# Editing a minibinder against a DUF2867 protein

A tryptophan on one of the target's helices was the landmark of this site, on the DUF2867 domain-containing protein from Insolitispirillum peregrinum.

Target: MSQFPSASLLSAEAESYPYHDAFRAGIGDHLPSSQMLIRAFFASFPGWAAALMRLRNAMTRRLGLKSDNPPLFLTTPFEVGQEIGVFRLLAITPHEVIIGQNDRHLDFRLSLHVIPSTTGTDLEVGSLVKPHNRLGWSYLMLVLPFHLLIAATMVRRMARFLHENRDADRVVMLDQKDGSF

Starting binder: MSREEELIRAAIAVIIIALAWKNYERTGILSLEKGAETAKEEVVDDLRAFYGDGYDIYKMIDEVLDFLQ

Backbone model:
Amino acid sequence: MSQFPSASLLSAEAESYPYHDAFRAGIGDHLPSSQMLIRAFFASFPGWAAALMRLRNAMTRRLGLKSDNPPLFLTTPFEVGQEIGVFRLLAITPHEVIIGQNDRHLDFRLSLHVIPSTTGTDLEVGSLVKPHNRLGWSYLMLVLPFHLLIAATMVRRMARFLHENRDADRVVMLDQKDGSF
Amino acid sequence: MSREEELIRAAIAVIIIALAWKNYERTGILSLEKGAETAKEEVVDDLRAFYGDGYDIYKMIDEVLDFLQ
């Protein structure tokens, strides 16, 4: 069964990823900017989830990323290709942001997708994961319960953040339209 | 104990350890009690939202802490 709307940027490549999920929450009747969507993602990442990632890094001796939470108050717009912690911004469109990373054991993609309808607007957070080897599969199976908990938490917290910040989002969008973007 | 309850308790155990480790990185003191205290402050609402209101997450955090010690 498809877990992505047919309009998702990831729909074409989803077949090549063995693991799929998606979590949805209503966000009222506003349509957030992509910049606010990215801000919501990083602002909504739970401290306990970050602690789990720090513990994993310590246990695996991964030294490539110095990553407490990234600076959430960057004054410059988020751009494709930017790396924030373990996350790389792969695509930014008006209604969808793709985040992901590849490594030797697995690749992952996240879709932050805003879906307007006649009854309101939904936020959909989708995940694709492609393990490359037995270690990657073992890791996925081990972390899967935590991934599900984190993903469900993220969509709930992001929906709240987007609702609470809808007026600030409007100001940001107006400033971007008046400026060089 | 149900499988779901076992999974919740296992998740709580790992979260307590991770929070204790985070505090250790900042303070040099590894304390499971501090990890559990932080979990009560930061994790309960998220676990209730995911697993539902049928579990006393505060009590389960204390019970898991006792098990870990």
């Amino acid at each position: 069964m498809s877990q992505f709307p047919s309009a998702s940027l990831l729909s074409a490549e989803a077949e090549s990823y063995p693991y799929h999920d998606a979590f949805r929450a209503g966000i009222g009747d506003h349509l957030p900017s992509s910049q606010m969507l990215i801000r919501a993602f990083f602002a909504s990442f739970p401290g306990w989830a970050a602690a789990l990632m720090r513990l994993r890094n310590a246990m695996t001796r991964r030294l490539g990323l110095k990553s407490d939470n990234p600076p959430l108050f960057l004054t410059t717009p988020f751009e494709v290709g930017q790396e924030i912690g373990v996350f790389r911004l792969l695509a930014i469109t008006p209604h969808e942001v793709i985040i992901g990373q590849n490594d030797r054991h697995l690749d992952f993609r996240l879709s932050l997708h805003v879906i307007p309808s006649t009854t309101g607007t939904d936020l959909e957070v989708g995940s694709l994961v492609k393990p490359h080897n037995r270690l990657g599969w073992s890791y996925l199976m081990l972390v899967l319960p935590f991934h599900l908990l984190i993903a469900a938490t993220m969509v709930r917290r992001m929906a709240r953040f987007l609702h609470e910040n809808r007026d600030a989002d409007r100001v940001v969008m107006l400033d971007q339209k008046d400026g060089s973007f | 104990m149900s499988r779901e309850e076992e999974l919740i308790r296992a998740a709580i155990a790992v979260i307590i350890i991770a929070l204790a480790w985070k505090n250790y990185e900042r303070t040099g003191i590894l304390s499971l009690e501090k990890g559990a205290e932080t979990a009560k402050e930061e994790v309960v609402d998220d676990l209730r939202a995911f697993y539902g209101d049928g579990y006393d997450i505060y009590k389960m955090i204390d019970e898991v802490l006792d098990f870990l010690q």

The binder's first two helices met the target's Trp48 and a hydrophobic patch including Leu52, Phe146 and Leu149, bordered by Arg54, Arg156 and Arg157. Every structure and outcome here came from prediction, with nothing measured in an assay. Each variant was built on the best design so far, called the parent.

## D46E, L47Q and A49K

The binder's Asp46 hydrogen-bonded to Trp48, touched Thr153 and formed salt bridges with Arg156 and Arg157. Its Leu47 rested on Leu149, and Ala49 on Arg156. Predicted affinity decreased sharply, and no reliable pose emerged. Lengthening the acid, making Leu47 polar or putting lysine beside arginine could each have hurt.

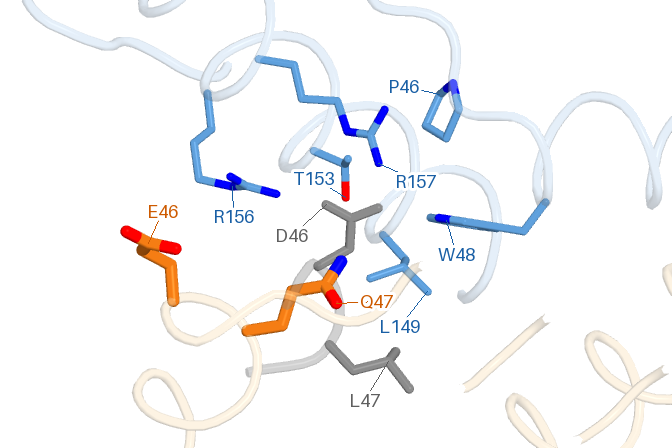
D46E and L47Q overlaid on the parent's pose near Trp48, Leu149, Arg156 and Arg157, with old side chains gray, new ones orange and target residues blue. These views use one predicted model apiece and draw its polar contacts as dashes; a bond that most other predictions lack is treated as absent in the text.

## A11K, A18E and D46S

The binder's Ala11 touched Phe146, Ala18 nestled against Ala51, Leu52 and Leu55, and Asp46 linked Trp48 with the arginines. Predicted affinity fell steeply, leaving no trustworthy pose. Charges on hydrophobic surfaces were probably costly, and serine could not supply salt bridges.

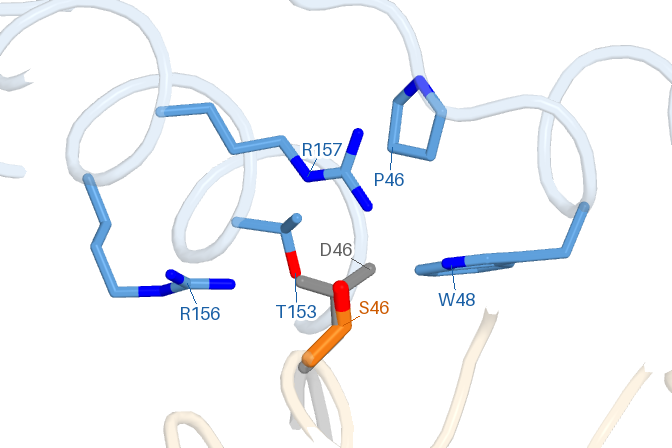
D46S overlaid on the parent's pose near Trp48, Thr153, Arg156 and Arg157.

## K22E

The binder's Lys22 lay against the target's Ala51. Predicted affinity increased, making this the new parent. Glu22 kept that contact and added a salt bridge to Arg54, so replacing a like charge with an opposite one likely explained the gain.

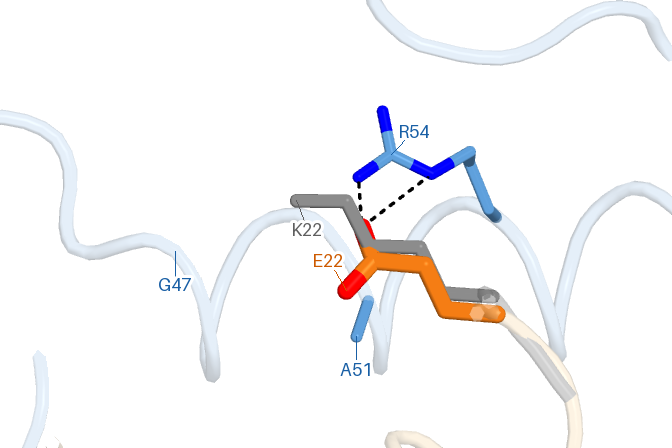
K22E beside Gly47, Ala51 and Arg54.

## A10G and E42Q

The binder's Ala10 had no stable target contact, while Glu42 grazed Trp48 and Arg157. The pair increased predicted affinity and was carried forward. Gly10 only brushed Phe146, but Gln42 settled against Gly47 and hydrogen-bonded to the Trp48 backbone. An amide can donate hydrogen bonds where a carboxylate cannot, which may have helped, though neither edit was tested alone.

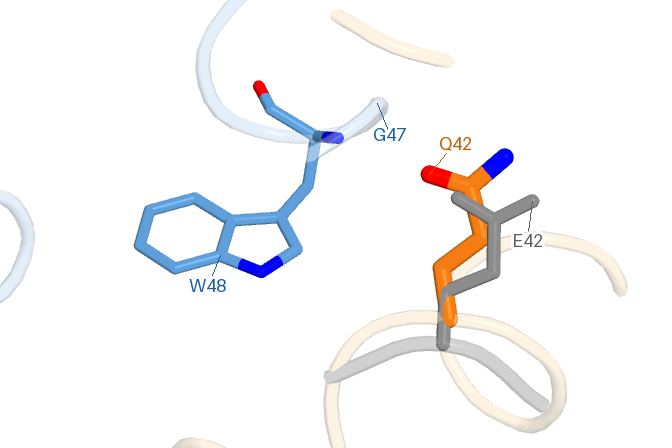
E42Q beside Gly47 and Trp48.

## L19F

The binder's Leu19 contacted Trp48 and Ala51. Predicted affinity was about the same, and the parent stayed. Phe19 additionally reached Gly47, but Gln42 lost its Gly47 contact and backbone hydrogen bond, and Glu22 left Ala51. The larger ring seemingly traded one set of interactions for another.

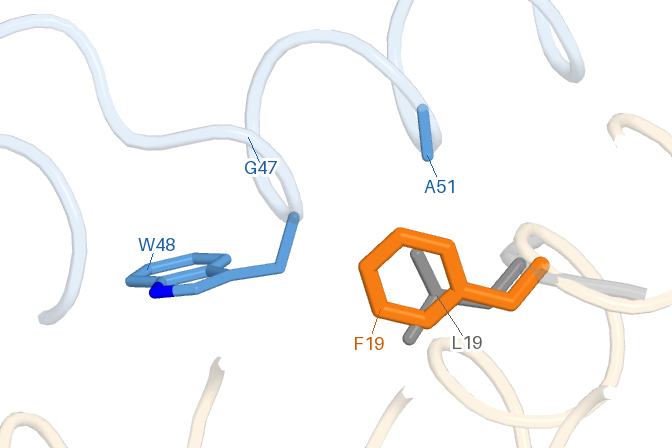
L19F beside Gly47, Trp48 and Ala51.

## W21Y

The binder's Trp21 covered Leu55 and Ala58. This edit left predicted affinity essentially unchanged and was not kept. Tyr21 covered the same residues, suggesting that either aromatic ring sufficed.

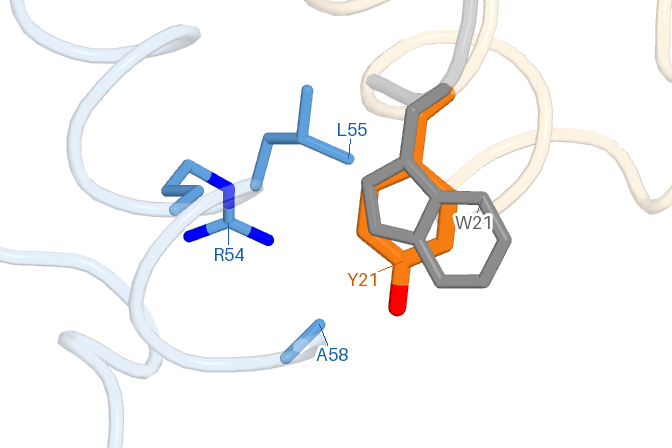
W21Y beside Arg54, Leu55 and Ala58.

## R9K

The binder's Arg9 made no lasting contact with the target. Predicted affinity held level, so arginine remained. Lys9 also stayed clear of the target while preserving the charge, presumably leaving the interface undisturbed.

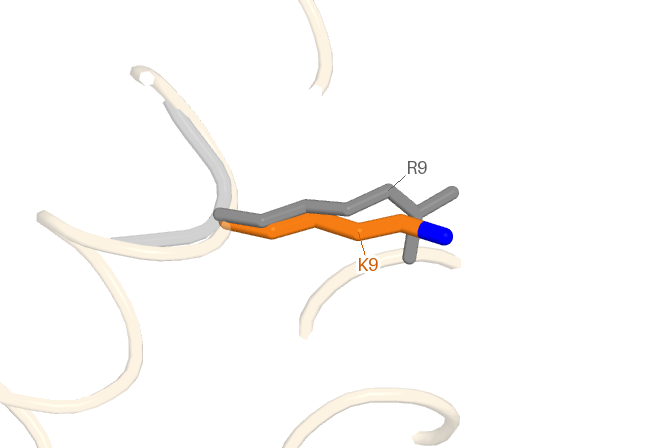
R9K, with no target residue near enough to draw.

## V43E, D46E and A49Q

The binder's Val43 and Asp46 both met Trp48, with Asp46 also engaging Thr153 and Arg157, while Ala49 touched Arg156. There was a large decrease in predicted affinity, and the binder could not be placed reliably. Glutamate at 43 may have spoiled the packing around the tryptophan. D46E had now appeared in two steep declines, but never alone.

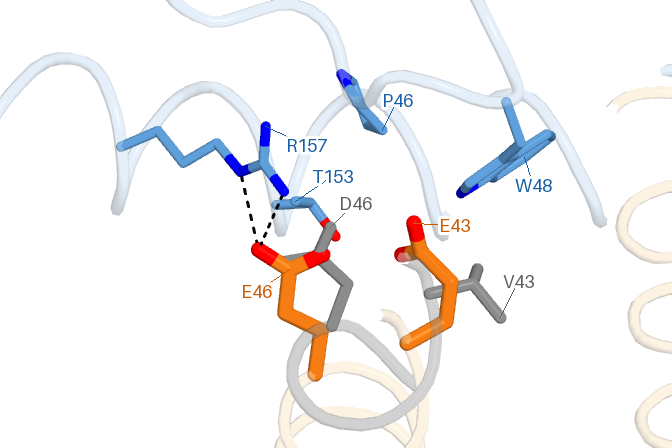
D46E and V43E near Pro46, Trp48, Thr153 and Arg157 of the target.

## V14K and Q42M

The binder's Val14 leaned on Phe146, and Gln42 contacted Gly47 and the Trp48 backbone. Predicted affinity dropped heavily. Lys14 still touched Phe146, and Met42 lay against Gly47 and Trp48 without the hydrogen bond. Elsewhere, the binder's Leu7 gained Pro145 while Ile15 lost Leu52. The missing bond and a charge beside the phenyl ring were both plausible causes.

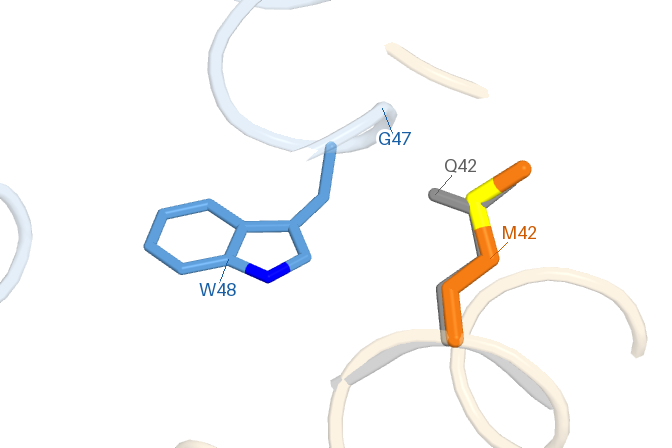
Q42M beside Gly47 and Trp48.

## V14M and F50Q

The binder's Val14 touched Phe146, while Phe50 spanned Leu148, Leu149 and Ala152. Predicted affinity decreased. Met14 retained Phe146, but Gln50 kept only Leu149 and added a hydrogen bond to Arg156. That bond probably failed to repay the lost hydrophobic coverage, although Met14 may have contributed too.

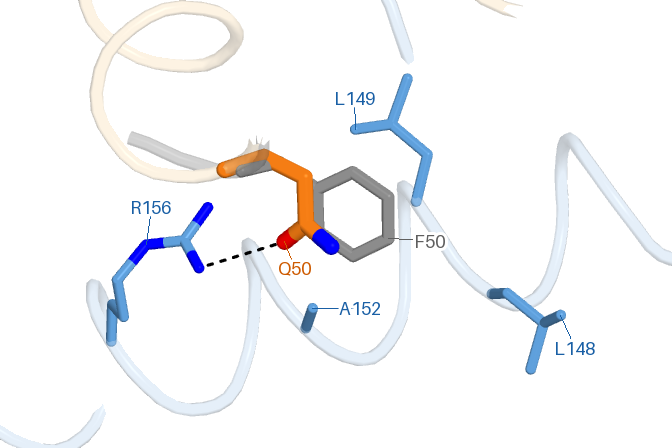
F50Q beside Leu148, Leu149, Ala152 and Arg156.

## A11M, N23E and A49N

The binder's Ala11 touched Phe146, Ala49 touched Arg156, and Asn23 had no regular target partner. Predicted affinity increased, and all three edits entered the parent. Met11 stretched across Pro145, Phe146 and Leu149, while the binder's Leu7 gained Pro145 and Ile15 gained Phe146. Asn49 stayed on Arg156, and Glu23 stayed off the target. Fuller hydrophobic packing around methionine was the likeliest explanation, though its share was not isolated.

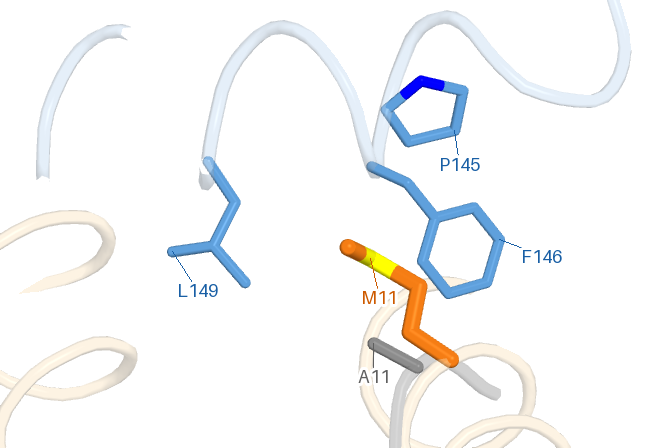
A11M beside Pro145, Phe146 and Leu149.

## I15Q and F50Y

The binder's Ile15 bridged Trp48, Leu52 and Phe146, and Phe50 covered Leu148, Leu149 and Ala152. A steep decrease in predicted affinity followed, with no dependable pose. Both edits brought polar groups into hydrophobic contacts, where shedding water was probably expensive.

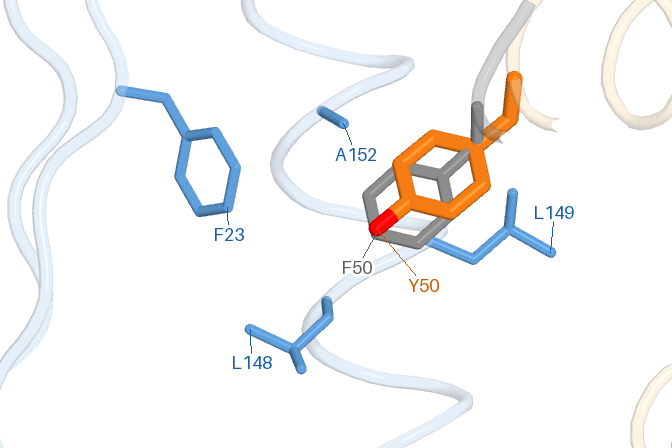
F50Y near Phe23, Leu148, Leu149 and Ala152.

## M11I, L19K and E25Q

The binder's Met11 contacted Pro145, Phe146 and Leu149, Leu19 met Trp48 and Ala51, and Glu25 skimmed Arg54. Predicted affinity decreased greatly. Ile11 missed Leu149, Lys19 only grazed its surroundings, and Gln25 had no stable contact. Ile15 also lost Phe146, and Asp46 lost its Arg156 salt bridge. Shorter reach at 11 and charge at 19 may both have loosened the fit.

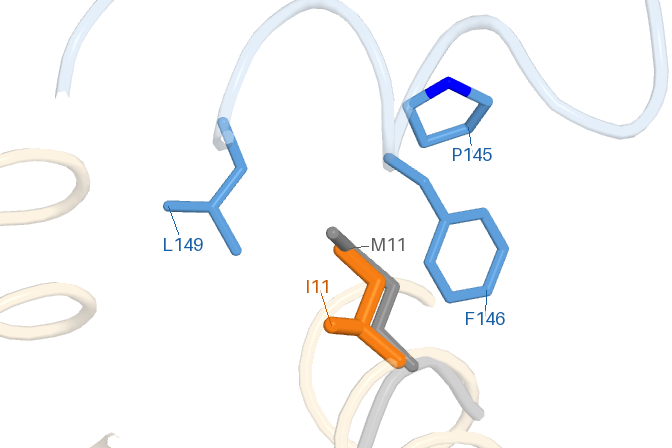
M11I beside Pro145, Phe146 and Leu149.

## L7F, I15V and L19Q

The binder's Leu7 touched Pro145, Ile15 joined Trp48, Leu52 and Phe146, and Leu19 met Trp48 and Ala51. The variant showed a large drop in predicted affinity. Phe7 held on to Pro145, but Val15 reached only Trp48, and Gln19 made merely glancing contacts. Thinner packing in the middle of the site seemed the likely cause.

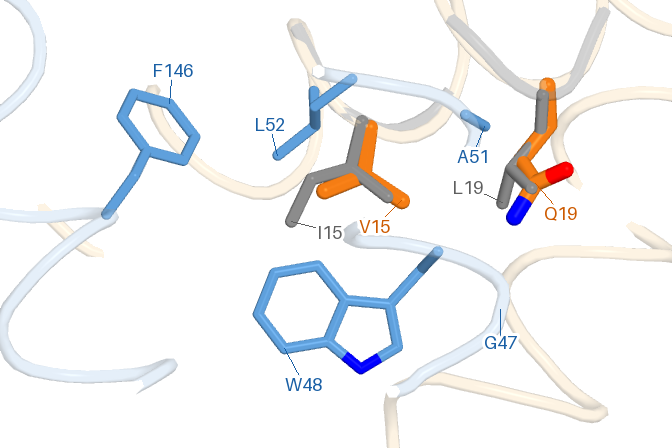
I15V and L19Q near Gly47, Trp48, Ala51, Leu52 and Phe146.

## L7Y

The binder's Leu7 rested against Pro145. This single edit decreased predicted affinity. Tyr7 made no consistent target contact, and Ile15 lost Phe146. Since phenylalanine had kept the Pro145 contact, the hydroxyl may have mattered more than the ring.

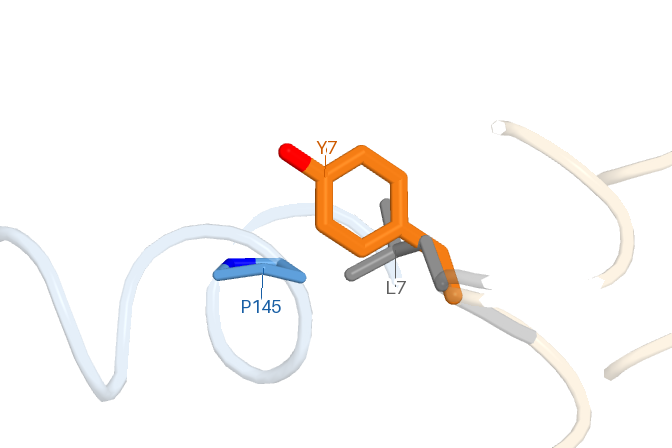
L7Y near Pro145.

## M11Y, S31D and N49E

The binder's Met11 lay over Pro145, Phe146 and Leu149, Asn49 touched Arg156, and Ser31 sat in a loop without steady target contact. Predicted affinity decreased sharply. Tyr11 kept methionine's partners and hydrogen-bonded to the Pro145 backbone, Glu49 formed a salt bridge with Arg160, and Asp31 stayed off the target. However, Leu7 lost Pro145, Ile15 lost Phe146 and Leu19 lost Trp48. The bulky tyrosine may have levered the first helix away, outweighing the new polar contacts.

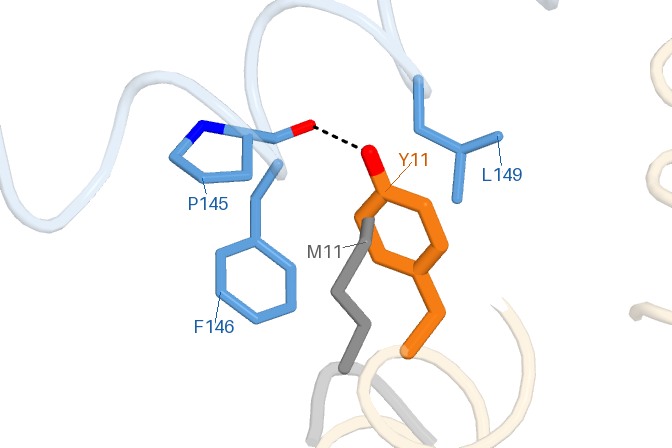
M11Y beside Pro145, Phe146 and Leu149.

## V14F, I15E and E22D

The binder's Val14 touched Phe146, Ile15 sat among Trp48, Leu52 and Phe146, and Glu22 met Ala51 and paired with Arg54. Predicted affinity plunged, and no credible pose remained. Burying a charge at 15 was the chief suspect, though crowding at 14 or a shorter acid at 22 could have added to it.

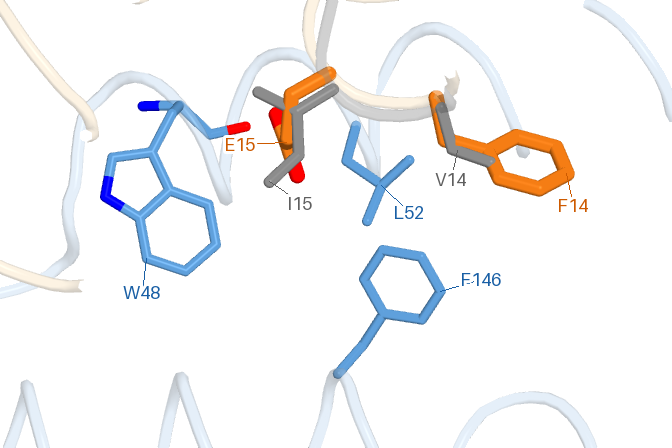
I15E and V14F near Trp48, Leu52 and Phe146.

## What the predictions favored

The best design carried A10G, A11M, K22E, N23E, E42Q and A49N. Its interface was confidently modelled, with predicted affinity far above that of the start.

Final binder: MSREEELIRGMIAVIIIALAWEEYERTGILSLEKGAETAKEQVVDDLRNFYGDGYDIYKMIDEVLDFLQ

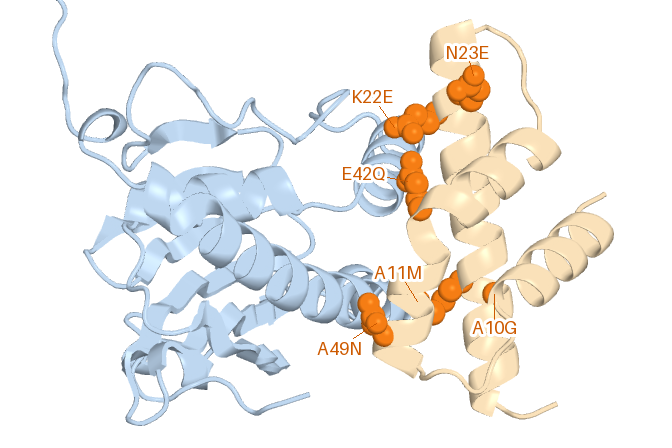
The final complex, with the target pale blue, the binder pale orange and side chains changed from the start as orange spheres.

The predictions favored a continuous hydrophobic face on the binder's first helix: Leu7 on Pro145, flexible Met11 reaching Leu149, Val14 on Phe146, Ile15 between Trp48, Leu52 and Phe146, small Ala18, leucine or phenylalanine at 19, and an aromatic at 21. On the second helix, Val43 met Trp48, while Leu47 and Phe50 covered the Leu149 region.

Polar residues suited the margins: Glu22 opposite Arg54, Gln42 at the Trp48 backbone, and Asp46 linking Trp48 with Arg156 and Arg157. Of these, only Glu22 was tested alone.

The things to avoid were charged or polar groups in the hydrophobic face, a smaller side chain at 15, replacing Asp46, and new hydrogen bonds gained at the expense of packing. Those cautions rested mostly on combined edits, so they were firmer as a pattern than for any one position.